The binder covered a mostly helical surface of a pyrin domain-containing protein from Cyprinoidei, where hydrophobic side chains near the start of the chain lie beside polar and charged ones. All structures and binding effects described here came from a structure prediction model, so they are plausible estimates and not measurements.

Target sequence: MGIFSLILLVNSLKELLEAELKEFQWHLQKDHECISKSDMEKQNRVKTVDKIMACFRPEEAVKITVDILRKMNQNNLAEQLENKHKKGNV

Starting minibinder, 89 residues: SPEEEYLRNKKLMQKYLKELAKAFKAGKVDDAIKRKAYRVVDLTDDVGTSEGDGIELLQNTSKYNATGDDKYRKKALKKIKKFQKELNQ

Co-folded model of the target and the binder:
């Protein structure tokens, strides 16, 4: 269970440039009380995913990630993540 | 202290790399091995190695588990050896 979601989310964040990762992290801490500004300071992709999975159930973690990607106009990544989640593919 | 944390994380990463190498050599990669590969990615930044290399190892681990294709096993072992060399194993 959890490992599929972890790999899925890490694969999505790997596609972000470093500046885009920082924007993603900004949306996370802005939108969710469980994730603070200090939680996202100097965090890599894996630590970001770990924090998401510590705060949210797997289904919600994927929805949150998709929503943020769409806010960032990363619509292809959001769609790919959504499709892979629905089909159980990594 | 930061030095103590670095050494602890380095030792832990070296341990996981040995376990991963053993699993790939035996051709026995399952969810437990995928979790260890994920842990290696988590540790890469803490020990001053490449997160990108770690994610590539994780991707090859997952693909080998899903397909059984030996090219992914070979790519994973190559990354493991690279990390071991960087950590003086």
């Amino acid at each position: 269970m959890g490992i599929f979601s972890l790999i899925l989310l890490v694969n999505s964040l790997k596609e972000l440039l470093e500046a885009e990762l920082k924007e993603f992290q900004w949306h996370l801490q802005k939108d969710h009380e469980c994730i603070s500004k200090s939680d996202m300071e100097k965090q890599n992709r894996v630590k970001t995913v770990d924090k998401i999975m510590a705060c949210f159930r797997p289904e919600e973690a994927v929805k949150i990630t998709v929503d943020i990607l769409r806010k960032m106009n990363q619509n292809n990544l959001a769609e790919q993540l959504e499709n892979k989640h629905k089909k159980g593919n990594v | 202290s930061p030095e103590e944390e670095y050494l602890r994380n380095k030792k832990l990463m070296q341990k996981y790399l040995k376990e991963l190498a053993k699993a790939f050599k035996a051709g026995k990669v399952d969810d437990a091995i995928k979790r260890k590969a994920y842990r290696v990615v988590d540790l890469t930044d803490d020990v001053g190695t490449s997160e990108g290399d770690g994610i590539e190892l994780l991707q090859n681990t997952s693909k080998y588990n899903a397909t059984g294709d030996d090219k992914y096993r070979k790519k994973a072992l190559k990354k493991i050896k690279k990390f071991q060399k960087e950590l003086n194993q």

Each trial mutated the best binder so far, called the reference, and was compared with it.

## Trial 1: position 34

With K to L at position 34, in the binder's second helix, predicted affinity increased. The starting design had no reliable placement on the target, whereas the variant docked with L34 against target I3 and I7. Leucine probably suited these hydrophobic neighbours better than a charged lysine did. This variant became the reference.

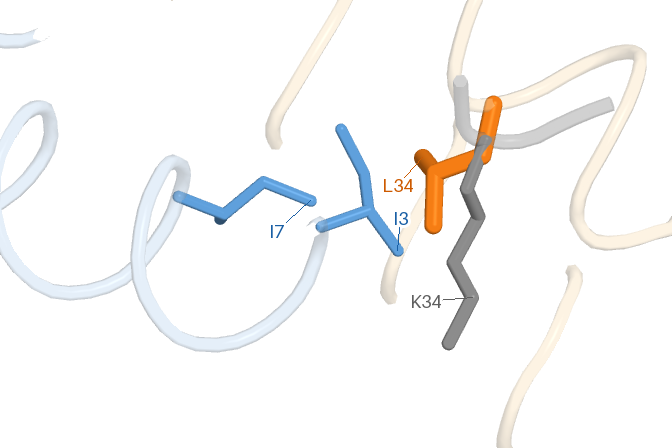
K to L at position 34, with the old side chain in gray, the new one in orange and target I3 and I7 in blue. Each close-up shows one of several predicted models, with close polar atoms joined by dashes; the text goes by what most predictions agree on, which may be fewer bonds.

## Trial 2: position 58

Changing L to K at position 58, in the third helix, sharply decreased predicted affinity. L58 had rested against target I7, and with lysine the binder had no dependable pose. Burying a charge against a hydrophobic side chain is costly, which may explain the loss.

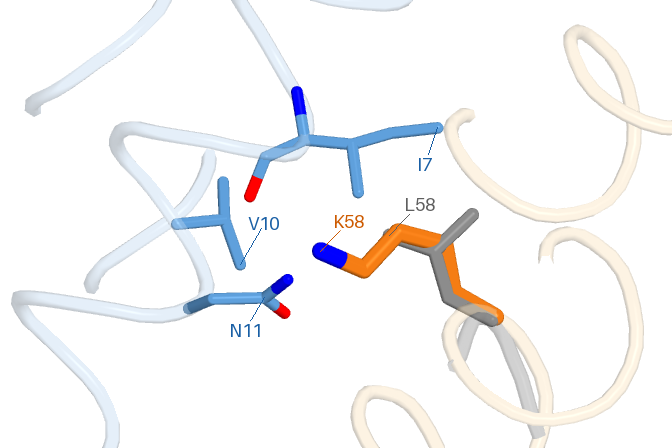
L to K at position 58, laid onto the reference pose near target I7, V10 and N11.

## Trial 3: position 35

R to M at position 35, in the second helix, left predicted affinity about the same. Arginine had touched target I3, and methionine reached both I3 and L6. The added contact brought no evident benefit, so R35 stayed.

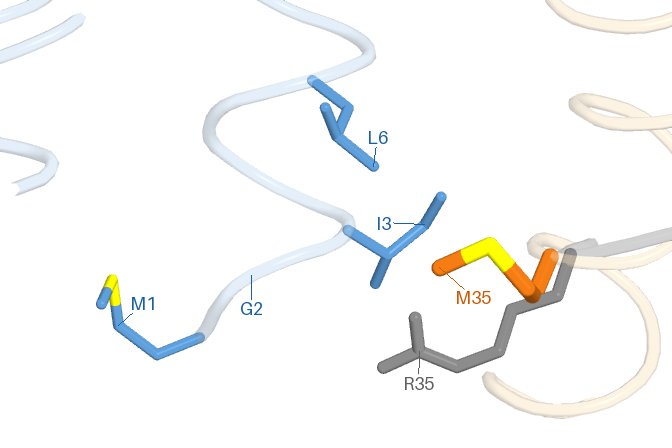
R to M at position 35, with target M1, G2, I3 and L6.

## Trial 4: position 38

The variant with Y to R at position 38 underperformed badly in silico. From the second helix, Y38 had contacted target I3, L6, V10, V46 and D50, hydrogen bonding to D50 and the backbone of V46. With arginine, the docking became uncertain. Although arginine can pair with aspartate, it presumably could not replace an aromatic ring among the hydrophobic residues.

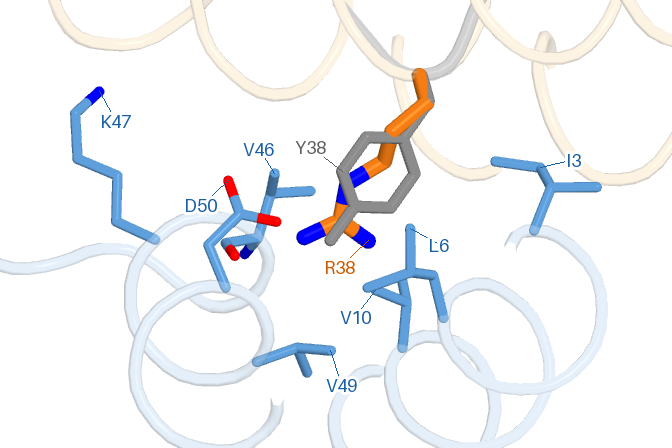
Y to R at position 38, laid onto the reference pose near target I3, L6, V10, V46 and D50.

## Trial 5: position 34

Predicted affinity held about level after L to V at position 34. The shorter valine kept the contact with target I3 but no longer reached I7, suggesting that hydrophobic character mattered more here than reach. The reference retained L34.

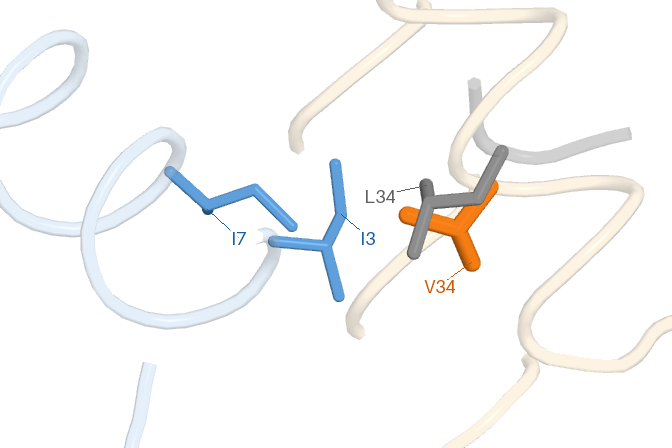
L to V at position 34, beside target I3 and I7.

## Trial 6: position 58

L to W at position 58 caused a large decrease in predicted affinity. Leucine's packing against target I7 gave way to an unsettled pose. Tryptophan is hydrophobic but much bulkier, so this site probably depended on size as well as chemistry.

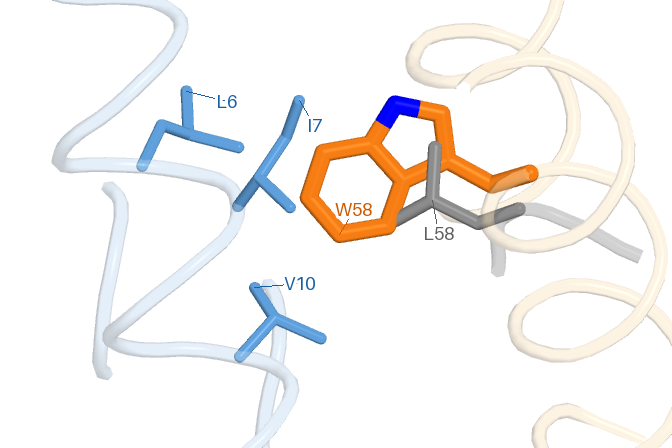
L to W at position 58, near target L6, I7 and V10.

## Trial 7: positions 51 and 55

Together, E to Y at position 51 and I to N at position 55 greatly decreased predicted affinity. Both sit in the third helix. E51 had packed against target N44 and R45, forming a salt bridge with R45 and a hydrogen bond to its backbone, despite lying near the like-charged target E18. I55 had touched target V10 and K14. The variant could not be placed reliably, and either mutation could have been responsible.

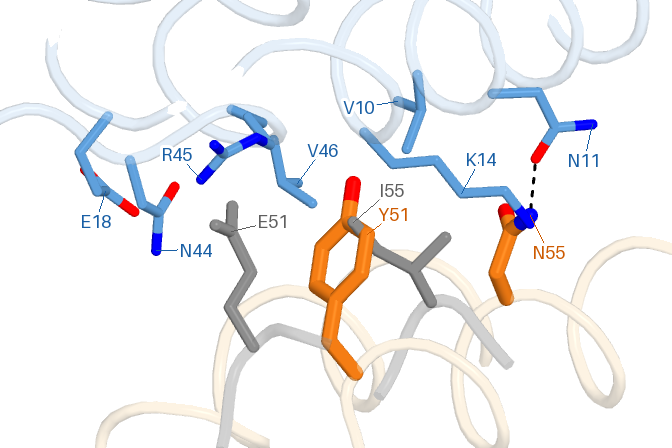
E to Y at position 51 and I to N at position 55, with target V10, K14, E18, N44 and R45.

## Trial 8: positions 38 and 51

A variant combining Y to F at position 38 with E to D at position 51 strongly underperformed in silico. No clear binding arrangement remained. Phenylalanine lacks the hydroxyl that had bonded to target D50 and the V46 backbone, and aspartate may have been too short to reach target R45. Both changes look conservative, but their separate costs could not be told apart.

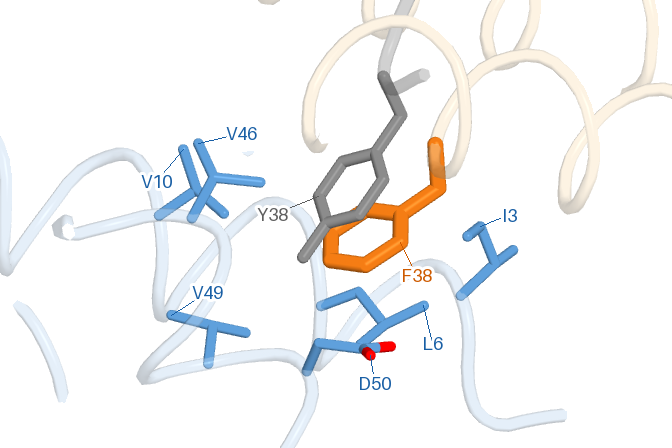
Y to F at position 38, among target I3, L6, V10, V46 and D50.

## Trial 9: position 35

R to I at position 35 made little difference to predicted affinity. Isoleucine touched target I3, as arginine had. Elsewhere, binder E51 was no longer close to target E18, but easing this possible repulsion gave no apparent gain, and the mutation was not kept.

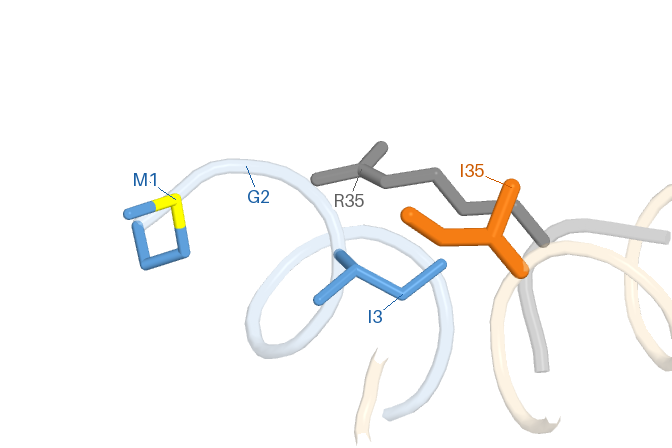
R to I at position 35, near target M1, G2 and I3.

## Trial 10: position 41

Predicted affinity decreased with V to M at position 41, in the second helix. Valine had sat against target V46, while the methionine variant lacked a well-defined pose. A longer, more flexible side chain may have fitted poorly where the compact valine had been.

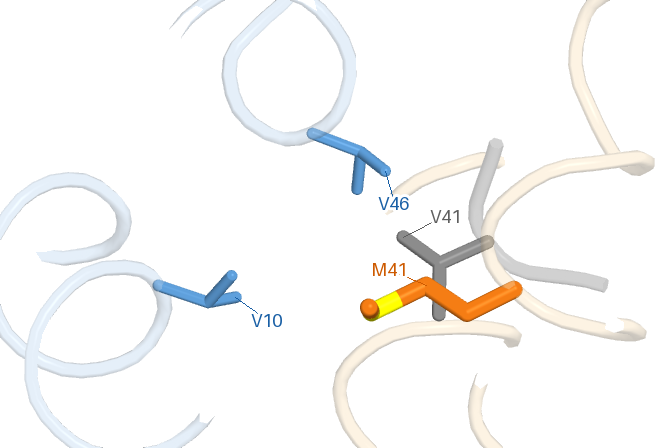
V to M at position 41, with target V10 and V46.

## Trial 11: position 41

With V to Y at position 41, the binder underperformed in silico by a wide margin. Replacing the valine that touched target V46 again left the docking unresolved. The loss exceeded that with methionine, consistent with a tight space that could not accommodate a rigid ring.

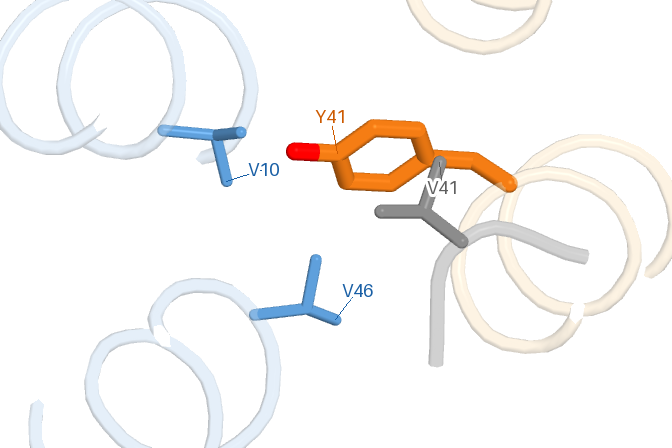
V to Y at position 41, beside target V10 and V46.

## Trial 12: positions 39 and 51

Pairing R to K at position 39 with E to Y at position 51 steeply decreased predicted affinity. R39, in the second helix, had formed a salt bridge with target D50, and E51 another with target R45. The variant had no trustworthy pose. Lysine preserves a charge whereas tyrosine removes one, making position 51 the likelier cause, though it was not tested alone.

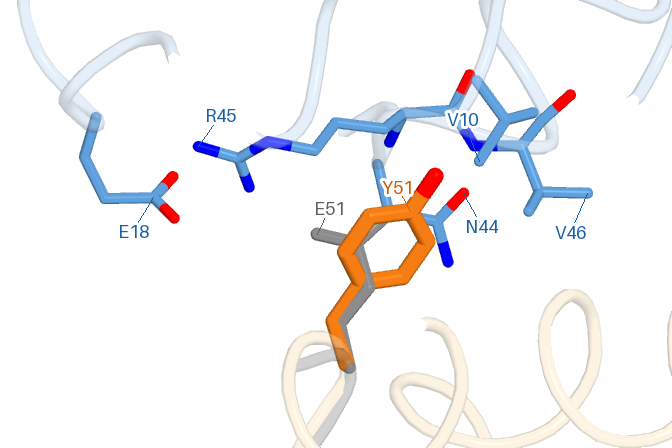
E to Y at position 51, laid onto the reference pose near target E18, N44, R45 and V46.

## Trial 13: position 42

With D to Q at position 42, in the second helix, the binder far outperformed the reference in silico. D42 had touched target V46 and K47, making a salt bridge and a backbone hydrogen bond with K47, but it also lay near the negative target D50. Neutral glutamine gave up those contacts and hydrogen bonded to D50, so turning repulsion into attraction probably drove the gain.

Elsewhere, binder E51 gained a hydrogen bond to target N44 and was no longer near E18, while the salt bridges from binder R39 to target D50 and binder E51 to target R45 disappeared. This variant became the reference.

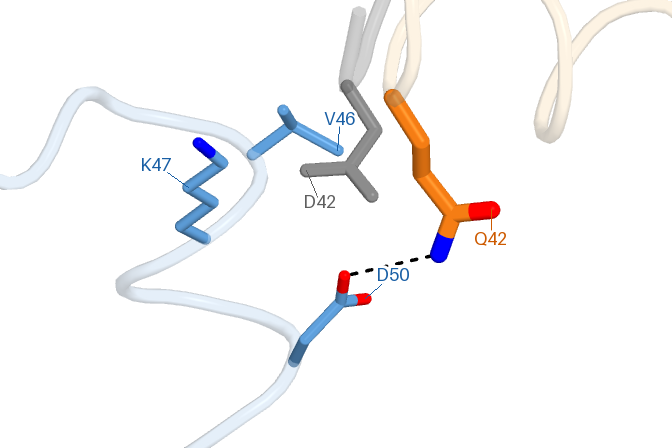
D to Q at position 42, with target V46, K47 and D50.

## Trial 14: positions 5 and 12

E to K at position 5 and L to Q at position 12 together left predicted affinity essentially unchanged. These first-helix positions made no lasting contact with the target before or after, which probably explains why even a charge reversal was tolerated. Neither mutation was carried forward.

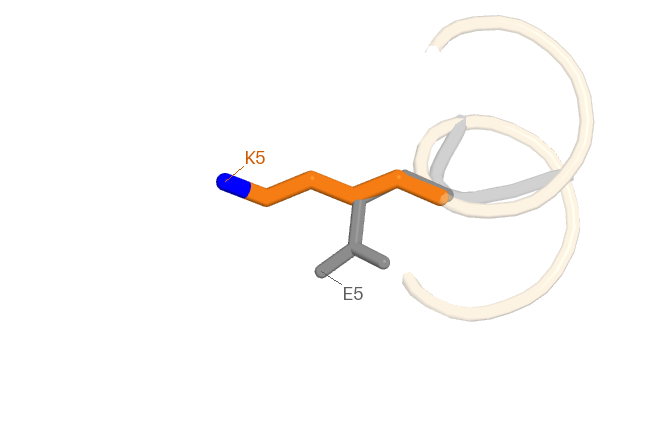
E to K at position 5, with no target residue close enough to be drawn.

## Trial 15: position 41

A large decrease in predicted affinity followed V to R at position 41. Valine had still packed against target V46, and the arginine variant found no convincing placement. It probably brought both excess length and an unwelcome charge to a small hydrophobic contact.

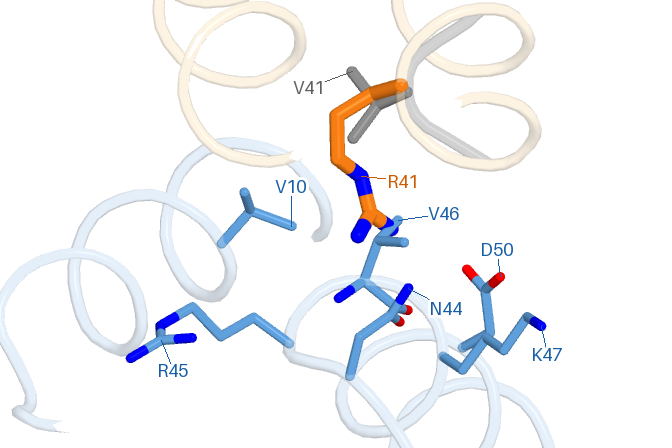
V to R at position 41, laid onto the reference pose near target V10, R45, V46 and K47.

## Trial 16: position 35

R to M at position 35, now in a binder carrying Q42, performed on a par with the reference in silico. Both side chains touched only target I3, again suggesting a tolerant position. R35 remained.

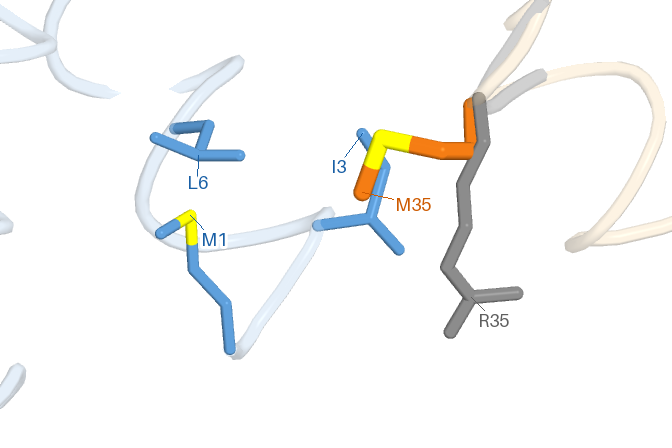
R to M at position 35, beside target M1, I3 and L6.

## Trial 17: positions 52 and 65

Combining G to D at position 52 with N to H at position 65, both in the third helix, increased predicted affinity. G52 had only grazed target K14, whereas aspartate formed a salt bridge with it. N65 had lacked a consistent target contact, whereas histidine lay against target F4. Binder L34 also traded its contact with target I3 for one with F4. Either mutation or both could have helped, and both were kept.

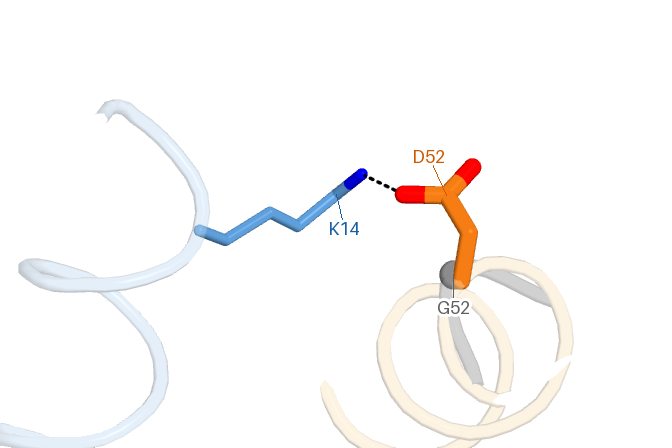
G to D at position 52, next to target K14.

## The resulting design and the target's preferences

The best design came from trial 17 and far outperformed the start in silico. It carried K to L at position 34, D to Q at position 42, G to D at position 52 and N to H at position 65.

Final sequence: SPEEEYLRNKKLMQKYLKELAKAFKAGKVDDAILRKAYRVVQLTDDVGTSEDDGIELLQNTSKYHATGDDKYRKKALKKIKKFQKELNQ

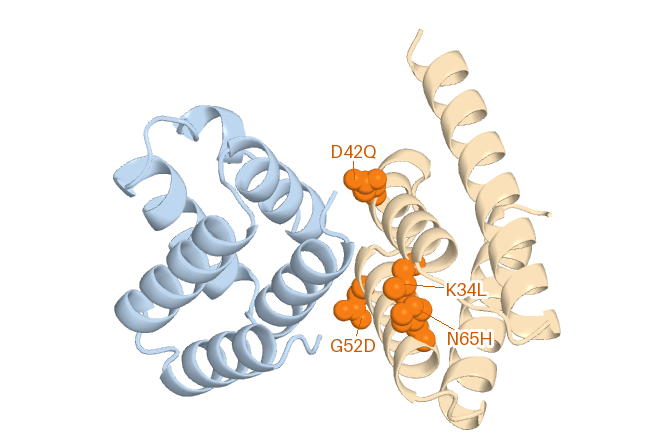
The whole final complex, with the target in pale blue, the binder in pale orange and side chains that differ from the start as orange spheres.

The predictions favored closely fitted hydrophobic side chains on the binder's second and third helices: leucine or valine at 34 near target I3, F4 and I7, leucine at 58 against I7, and compact valine at 41 against V46. Tyrosine at 38 spanned target I3, L6, V10 and V46 while hydrogen bonding to D50. Position 35 accepted arginine, methionine or isoleucine.

Around this core, they favored neutral glutamine at 42 as a partner for target D50. Glutamate at 51 bonded to target N44 and the backbone of R45 and V46, and isoleucine at 55 covered target V10, although neither was varied alone. Aspartate at 52, facing target K14, and histidine at 65, facing F4, were favored as a pair. Binder D46 and E56 formed salt bridges with target K47 and K14, respectively, and binder Q59 hydrogen bonded to target N11, but these positions went untested.

The predictions argued against lysine at 34 or 58, tryptophan at 58, arginine at 38, larger side chains at 41 and a negative charge at 42. Every double mutation that replaced binder E51 also lowered predicted affinity sharply, so keeping that glutamate was the cautious choice.